# Side-chain swaps in a minibinder against a sulfite reductase

The target is a sulfite reductase from an unclassified Thermopetrobacter, and the sequence used may represent one domain of the protein.

Target sequence: MPTTIQHIIHPGATSDTPEFPDAPPEWSPAMAVERAKELGIEMTDEIREVIRVLQGAYRDEPEPPLRRLHDALEGRFAKQGGVKHLYAVFGRGPITAGCYLAGLQPPAGAVDQGFGSVA

The site is largely helical. It combines the target's charged Arg67, Asp71, Glu74 and Lys84 with His70, Tyr87, Thr96 and the nonpolar Leu66, Val83 and Ile95. Loop residues, including Pro107 to Val111, complete it.

The starting design is an 83-residue minibinder that presents three strands to this surface.

Starting sequence: ELPFNFKEAWLEAYRDDDGSISYYMEYLLELKNGDPVEGMIEVSEKFYEKIKSKFGDDIKYHPYEDYSDELVELYYKVLKENQ

In silico complex, binder last:
């Protein structure tokens, strides 16, 4: 039974994902599971917490730099060894992979003074 | 000429499970084709302390905002010493 939040004109519709209060409108936990499988990453409660932290950070700041996301994860996972620990858990860069799982556009990095520069 | 550009980079120290401390540079690179690459590389304590002594207590530094030739040379000079 699908919920067509966009068709219902349901602003701030995160009601279908209570475990993920900051989820983007078209994201679902099933999508994250599929993407984790695609990347060879086991979907654990720890990975779900990474998703929640990233989704929350994007709600607070739509285009955060990588350092901002790093600091959020570092704080949340300090007891487990911070972002260094997450590199081992993901087997790759955890912020880029985490954003993919979370339905977020990963950071492009710092914007130089010129608009449109990727350097 | 570098095959990439640092978009962001900073240094971090982590306490390992055995109580020892390890040191890393964490970064976001941009390859020549425009693709971003996230990563982390272990550095020596000597490199970490050298950078910390230059930048003080704020070792989470964004070199892209201070992309001087001096900073770039320092990174490569000290990374070479980690080999």
């Amino acid at each position: 039974m699908p919920t067509t939040i966009q068709h219902i004109i349901h602003p701030g519709a995160t009601s279908d994902t209570p475990e993920f209060p900051d989820a983007p409108p078209e994201w679902s936990p099933a999508m994250a599971v599929e993407r984790a499988k695609e990347l060879g990453i086991e979907m654990t409660d720890e990975i779900r917490e990474v998703i929640r932290v990233l989704q929350g950070a994007y709600r607070d700041e739509p285009e955060p730099p990588l350092r901002r996301l790093h600091d959020a994860l570092e704080g949340r996972f300090a007891k487990q060894g911070g972002v260094k620990h997450l590199y081992a858990v993901f087997g790759r860069g955890p912020i880029t992979a985490g954003c993919y799982l979370a339905g977020l556009q990963p950071p492009a990095g710092a914007v130089d003074q010129g608009f449109g520069s990727v350097a | 000429e570098l095959p990439f550009n640092f978009k962001e980079a900073w240094l971090e120290a982590y306490r390992d499970d055995d109580g020892s401390i390890s040191y890393y540079m964490e970064y976001l690179l941009e390859l020549k084709n425009g693709d971003p690459v996230e990563g982390m590389i272990e550095v020596s304590e000597k490199f970490y302390e050298k950078i910390k002594s230059k930048f003080g207590d704020d070792i989470k530094y964004h070199p892209y905002e201070d992309y001087s030739d001096e900073l770039v040379e320092l990174y490569y000079k000290v990374l070479k010493e980690n080999q």

Structures and outcomes alike come from computed predictions of the interface, not from measured affinities. Each candidate carries one swap in the binder, chosen by a script, and is compared with the reference, meaning the best design up to that point. A swap is carried forward only if it improves on the reference.

## Binder loop positions and strands 1 and 3

Candidate 1, H62K, gives a predicted loss. Binder His62 lies in a loop and has no persistent contact with the target, yet with lysine there the binder cannot be placed reliably. The contacts do not explain this result.

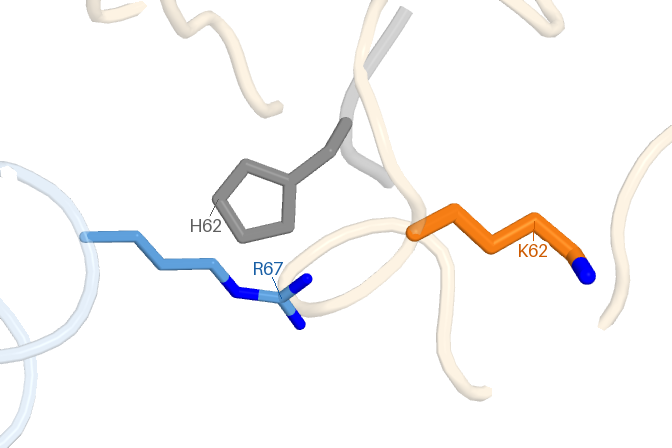
H62K near target Arg67, with the variant overlaid on the earlier pose, the old side chain in gray, the new one in orange and the target in blue. These views use one predicted model apiece and draw its polar contacts as dashes; the discussion ignores those that don't recur across predictions.

Candidate 2, D58N, is predicted to be very harmful. The binder's loop residue Asp58 only grazes target Arg67, and the asparagine version has no dependable binding mode. Asparagine keeps the size but removes the negative charge, so attraction to the arginine may matter more than the light contact suggests.

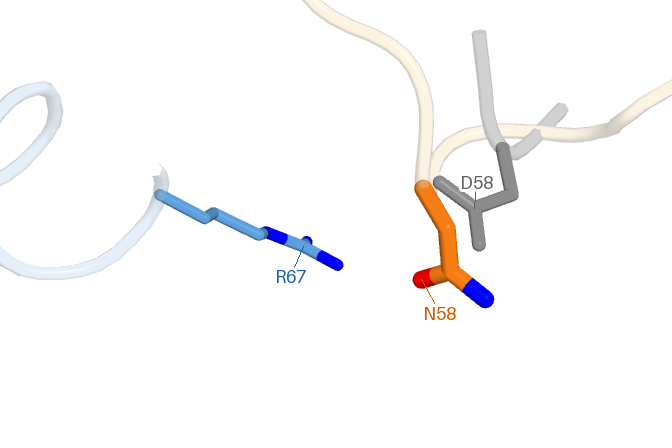
The D58N swap beside target Arg67.

A large predicted loss follows Y14F in candidate 3. On strand 1, binder Tyr14 hydrogen-bonds to target Glu74 and rests against Glu74, Gly81 and Lys84. Phenylalanine lacks only the hydroxyl, but the arrangement of the complex becomes uncertain, which suggests that the hydrogen bond helps set the binder's position.

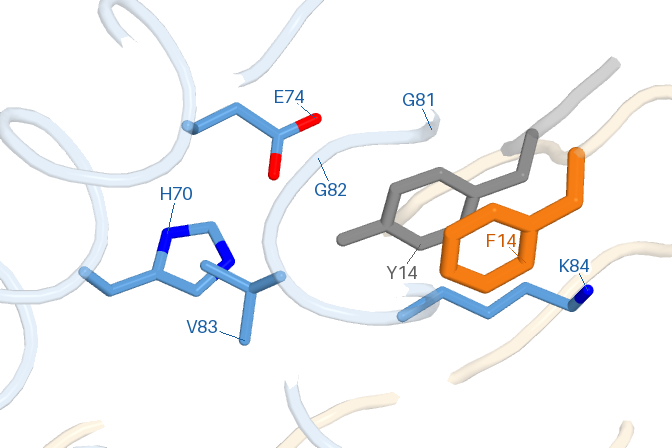
Y14F superimposed on the earlier pose, with target residues including Glu74, Gly81 and Lys84.

In candidate 4, E38M brings a large predicted loss. Binder Glu38, on strand 3, lies against target Leu66, Gly93 and Ile95, and hydrogen-bonds to the backbone of Ile95 and Thr96 and to the Thr96 side chain. Methionine offers nonpolar contact but cannot replace a carboxylate as an acceptor, a likely reason that no clear placement emerges.

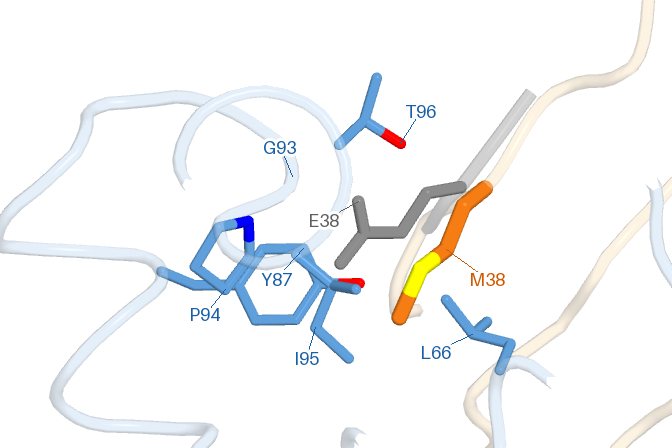
E38M overlaid on the earlier pose, near target Leu66, Tyr87 and Gly93 to Thr96.

Candidate 5, H62L, is predicted to be harmful. Neither histidine nor leucine engages the target steadily from this loop. The binder nevertheless shifts, separating its Glu8 from target Pro65 and loosening the fit of its Tyr14 against target Glu74. Since lysine also fares worse, histidine may have an indirect structural role.

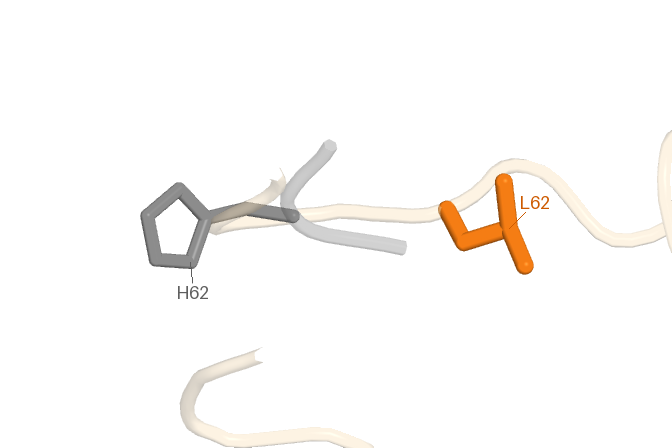
H62L with the old binder overlaid on the new pose and no target residue close enough to draw.

Y14H, in candidate 6, produces a large predicted loss. The contacts of binder Tyr14 with target Glu74, Gly81 and Lys84 give way to a poorly defined complex. Histidine is aromatic and can form hydrogen bonds, but its shorter reach probably keeps it from standing in for the tyrosine hydroxyl.

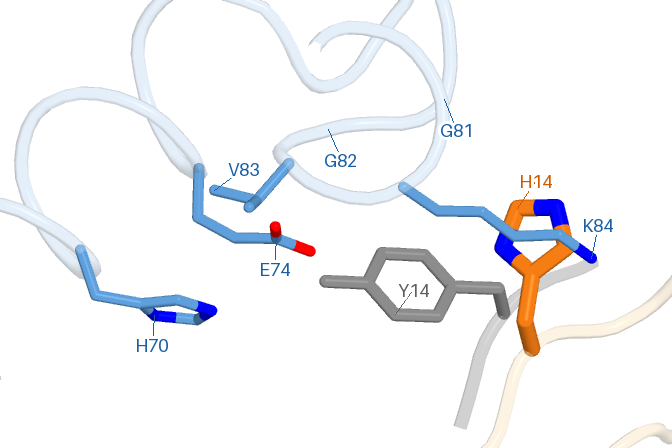
Y14H among target His70, Glu74 and Gly81 to Lys84.

Candidate 7 carries E38Y and is predicted to be very harmful. The binder gives up the carboxylate that bonds to target Ile95 and Thr96, and its position is no longer well determined. Together with the methionine result, this suggests that the spot needs a compact acceptor of several hydrogen bonds.

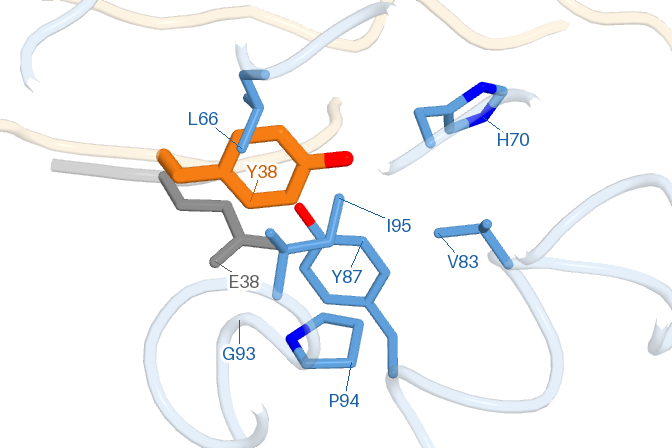
E38Y on the earlier pose, with target residues including Leu66, Tyr87 and Ile95.

## Around target Leu66

For candidate 8, L28V, the outcome is a predicted loss against the reference, which is still the starting design. Binder Leu28 reaches from strand 2 to make a hydrophobic contact with target Leu66. Valine is one carbon shorter and may not span the gap, although the resulting model is too uncertain to show this.

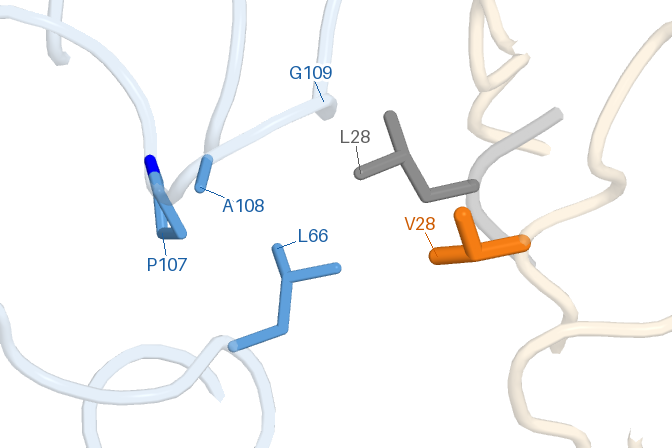
L28V with target Leu66, Pro107, Ala108 and Gly109.

Candidate 9, E8R, is predicted to be harmful. Binder Glu8, on strand 1, sits against target Pro65 and Leu66 and hydrogen-bonds to the backbone of Leu66 and Arg67. With arginine, the binder has no reliable placement. Backbone amides at the start of a helix favor an acidic partner, so a positively charged donor is plausibly a poor match.

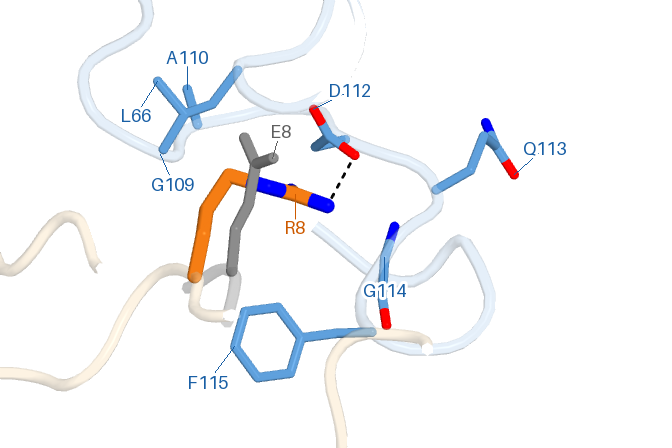
E8R with target residues including Leu66, Gly109, Asp112 and Phe115.

## Around target Lys84 and Tyr87

G39F gives candidate 10 a predicted loss. Binder Gly39, on strand 3, hydrogen-bonds through its backbone to target Tyr87, whereas the phenylalanine version leaves the binding mode unresolved. Having no side chain may be what lets the strand approach so closely.

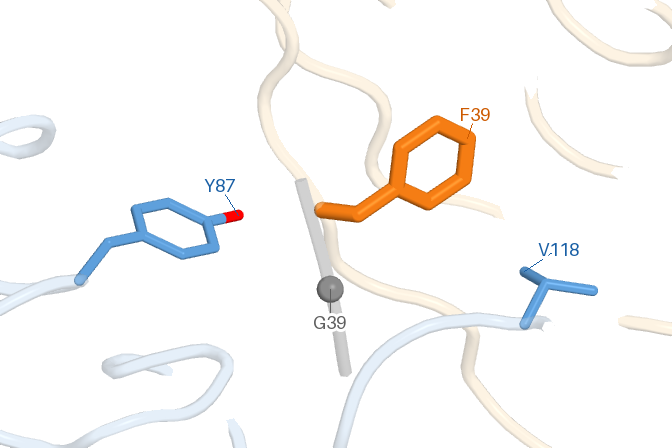
G39F beside target Tyr87 and Val118.

Candidate 11, S22I, shows a large predicted loss. Binder Ser22, on strand 2, makes only marginal contact with target Lys84, and with isoleucine the complex cannot be modelled with confidence. A branched nonpolar group may crowd the lysine or deprive it of a polar neighbor, though the original contact hardly accounts for so large an effect.

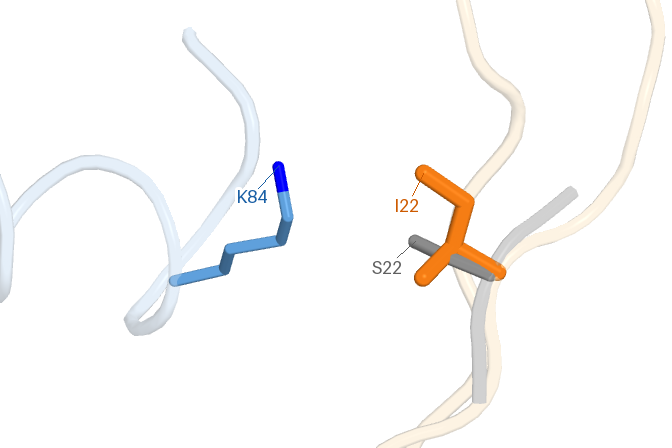
S22I superimposed on the earlier pose, next to target Lys84.

In candidate 12, G39M is predicted to be harmful. Methionine merely brushes target Tyr87, without the backbone hydrogen bond that glycine makes, and the binder moves. Its Glu12 gains a hydrogen bond to target His70, and its Glu26 bonds to and leans on target Tyr87. Binder Glu8, however, loses its hold on target Pro65, Leu66 and Arg67. Both swaps at position 39 are consistent with too little room for a bulky side chain.

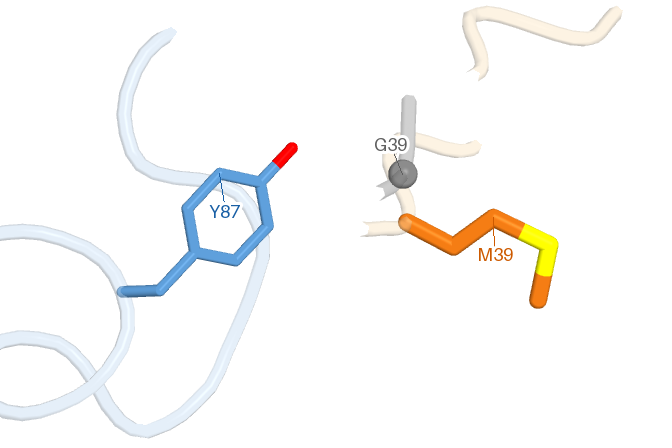
The G39M swap and target Tyr87.

Candidate 13, Y14E, incurs a large predicted loss. Glutamate removes both the ring that lies along target Gly81 and Lys84 and the hydroxyl that bonds to Glu74, and no trustworthy placement remains. Repulsion from target Glu74 may add to the cost.

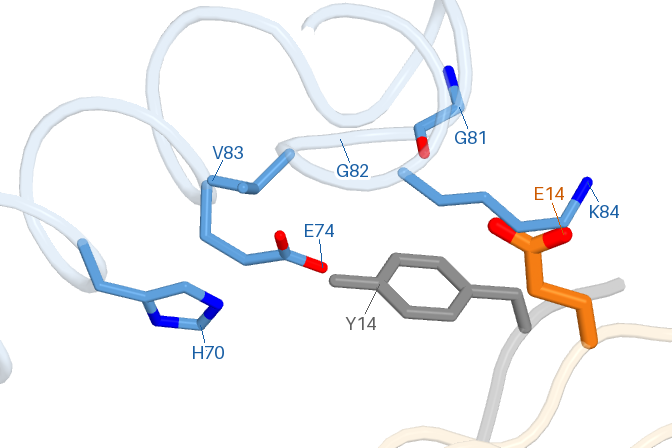
Y14E overlaid on the earlier pose, among target His70, Glu74 and Gly81 to Lys84.

Y14S, in candidate 14, is predicted to be very harmful. Serine retains a hydroxyl but probably holds it too near the backbone to reach target Glu74, and the binder's orientation becomes uncertain. All four replacements of binder Tyr14 point to a need for the ring and its distal hydroxyl together.

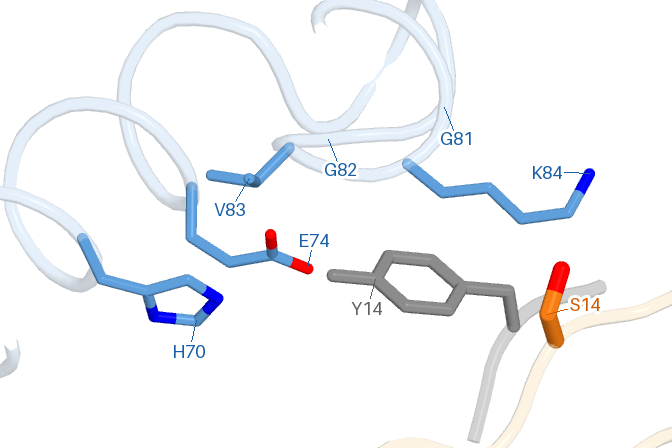
Y14S on the earlier pose, with target residues including Glu74, Gly81 and Lys84.

## Across the binder's three strands

Candidate 15, L31F, gives a predicted gain and becomes the reference. Neither leucine nor phenylalanine at this strand 2 position makes a lasting contact with the target, so the contacts offer no explanation. The larger ring might improve packing within the binder itself.

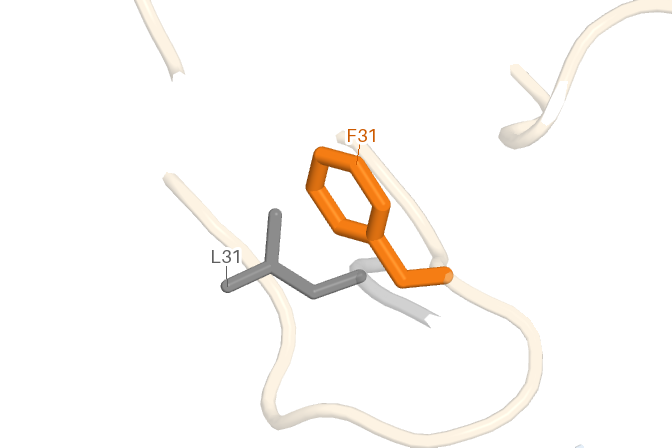
L31F with the old binder superimposed on the new pose and no target residue within drawing range.

Candidate 16 adds W10F to this reference and is predicted to be harmful, so the swap is dropped. Like binder Trp10 on strand 1, phenylalanine lies against target Leu66, Arg67 and His70. The binder shifts and even gains hydrogen bonds, from its Glu12 to target His70 and from its Tyr24 to target Lys84. The broader indole presumably covers this patch more fully, an advantage that the added bonds do not offset.

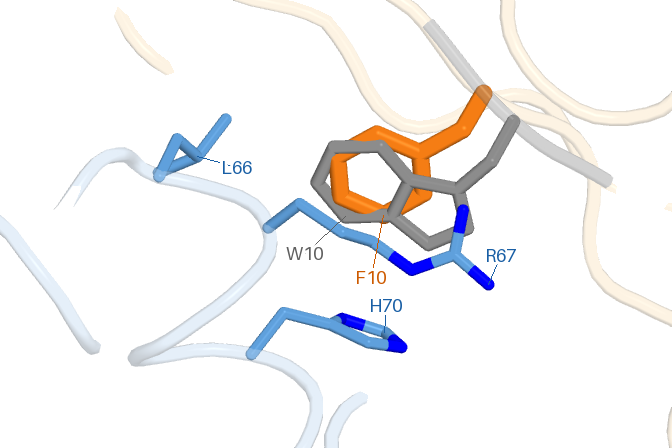
W10F against target Leu66, Arg67 and His70.

In candidate 17, E26F is predicted to be helpful, and it joins L31F in the reference. Binder Glu26, on strand 2, touches and hydrogen-bonds to target His70. Phenylalanine gives up that bond but nestles among target His70, Val83 and Tyr87, an aromatic and nonpolar patch that probably suits a ring better than a charge. Target His70 now hydrogen-bonds to binder Trp10 and Glu12 instead, and binder Glu38 settles against target Thr96.

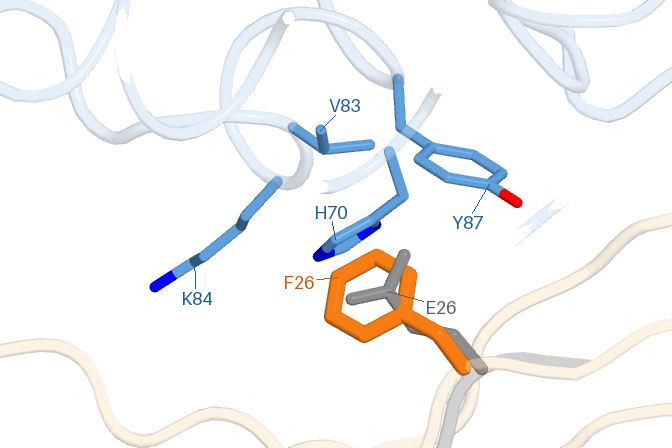
E26F with target His70, Val83, Lys84 and Tyr87.

Candidate 18, N5K, is predicted to be harmless but brings no clear gain, and the reference stands. The binder moves, yet neither asparagine nor lysine at this strand 1 position holds a steady contact with the target, which may be why the added charge is tolerated.

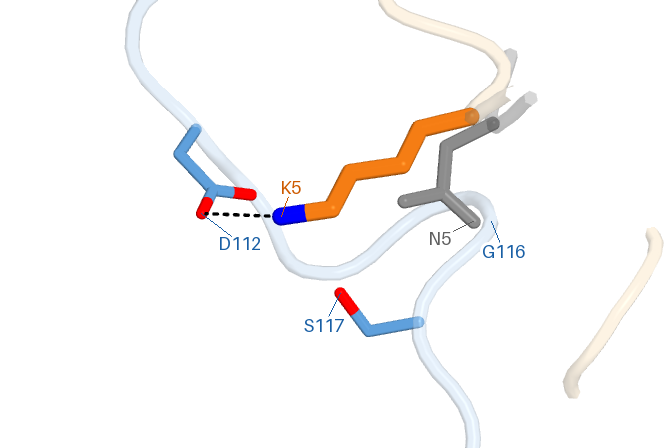
N5K with the old binder overlaid on the new pose, near target Asp112, Gly116 and Ser117.

M40F leaves candidate 19 with a predicted loss and is not kept. In the reference, binder Met40 on strand 3 rests against target Tyr87, as does its replacement. The differences appear at target Lys84, which gains contact with binder Phe26 but loses a salt bridge to binder Asp16 and a hydrogen bond to binder Ser22. The rigid ring may displace the lysine from its polar partners.

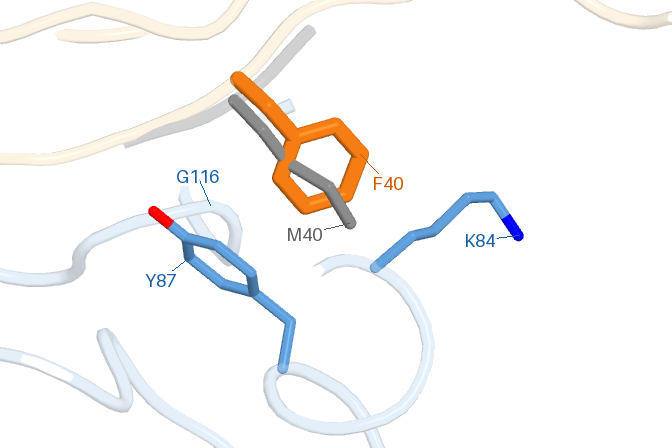
M40F near target Lys84, Tyr87 and Gly116.

## The interface as a whole

The best design is candidate 17, which carries L31F and E26F. It shows a large predicted gain over the starting design, and its interface is modelled with confidence.

Final sequence: ELPFNFKEAWLEAYRDDDGSISYYMFYLLEFKNGDPVEGMIEVSEKFYEKIKSKFGDDIKYHPYEDYSDELVELYYKVLKENQ

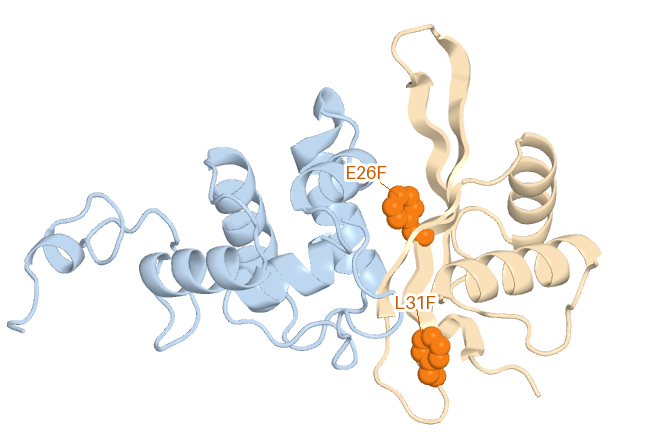
The final complex, with the target in pale blue, the binder in pale orange and the side chains that differ from the start as orange spheres.

The predictions favor a binder with two acidic anchors directed at the target's backbone: Glu8 for target Leu66 and Arg67, and Glu38 for target Ile95 and Thr96. They also favor broad nonpolar coverage, with binder Trp10 and Leu28 on target Leu66, and binder Phe26 among target His70, Val83 and Tyr87. Binder position 14 calls for tyrosine, whose ring follows target Gly81 and Lys84 while its hydroxyl reaches Glu74.

Beside target Tyr87, the preferred binder residues are glycine at 39 and a flexible methionine at 40. The target's basic residues take polar partners in the final model, where Lys84 pairs with binder Asp16 and Ser22, and Arg67 forms a salt bridge with binder Asp58. Away from direct contact, binder Phe31 and His62 are favored for reasons that remain unclear, while position 5 tolerates lysine.

The predictions argue against removing the binder's acids at 8, 38 or 58, shrinking its Trp10 or Leu28, replacing its Tyr14 even with a close relative, or adding bulk at 22, 39 or 40. Among the swaps at positions that touch the target, added hydrophobic surface is favored only at 26, where a ring meets a matching patch and target His70 finds other hydrogen-bond partners.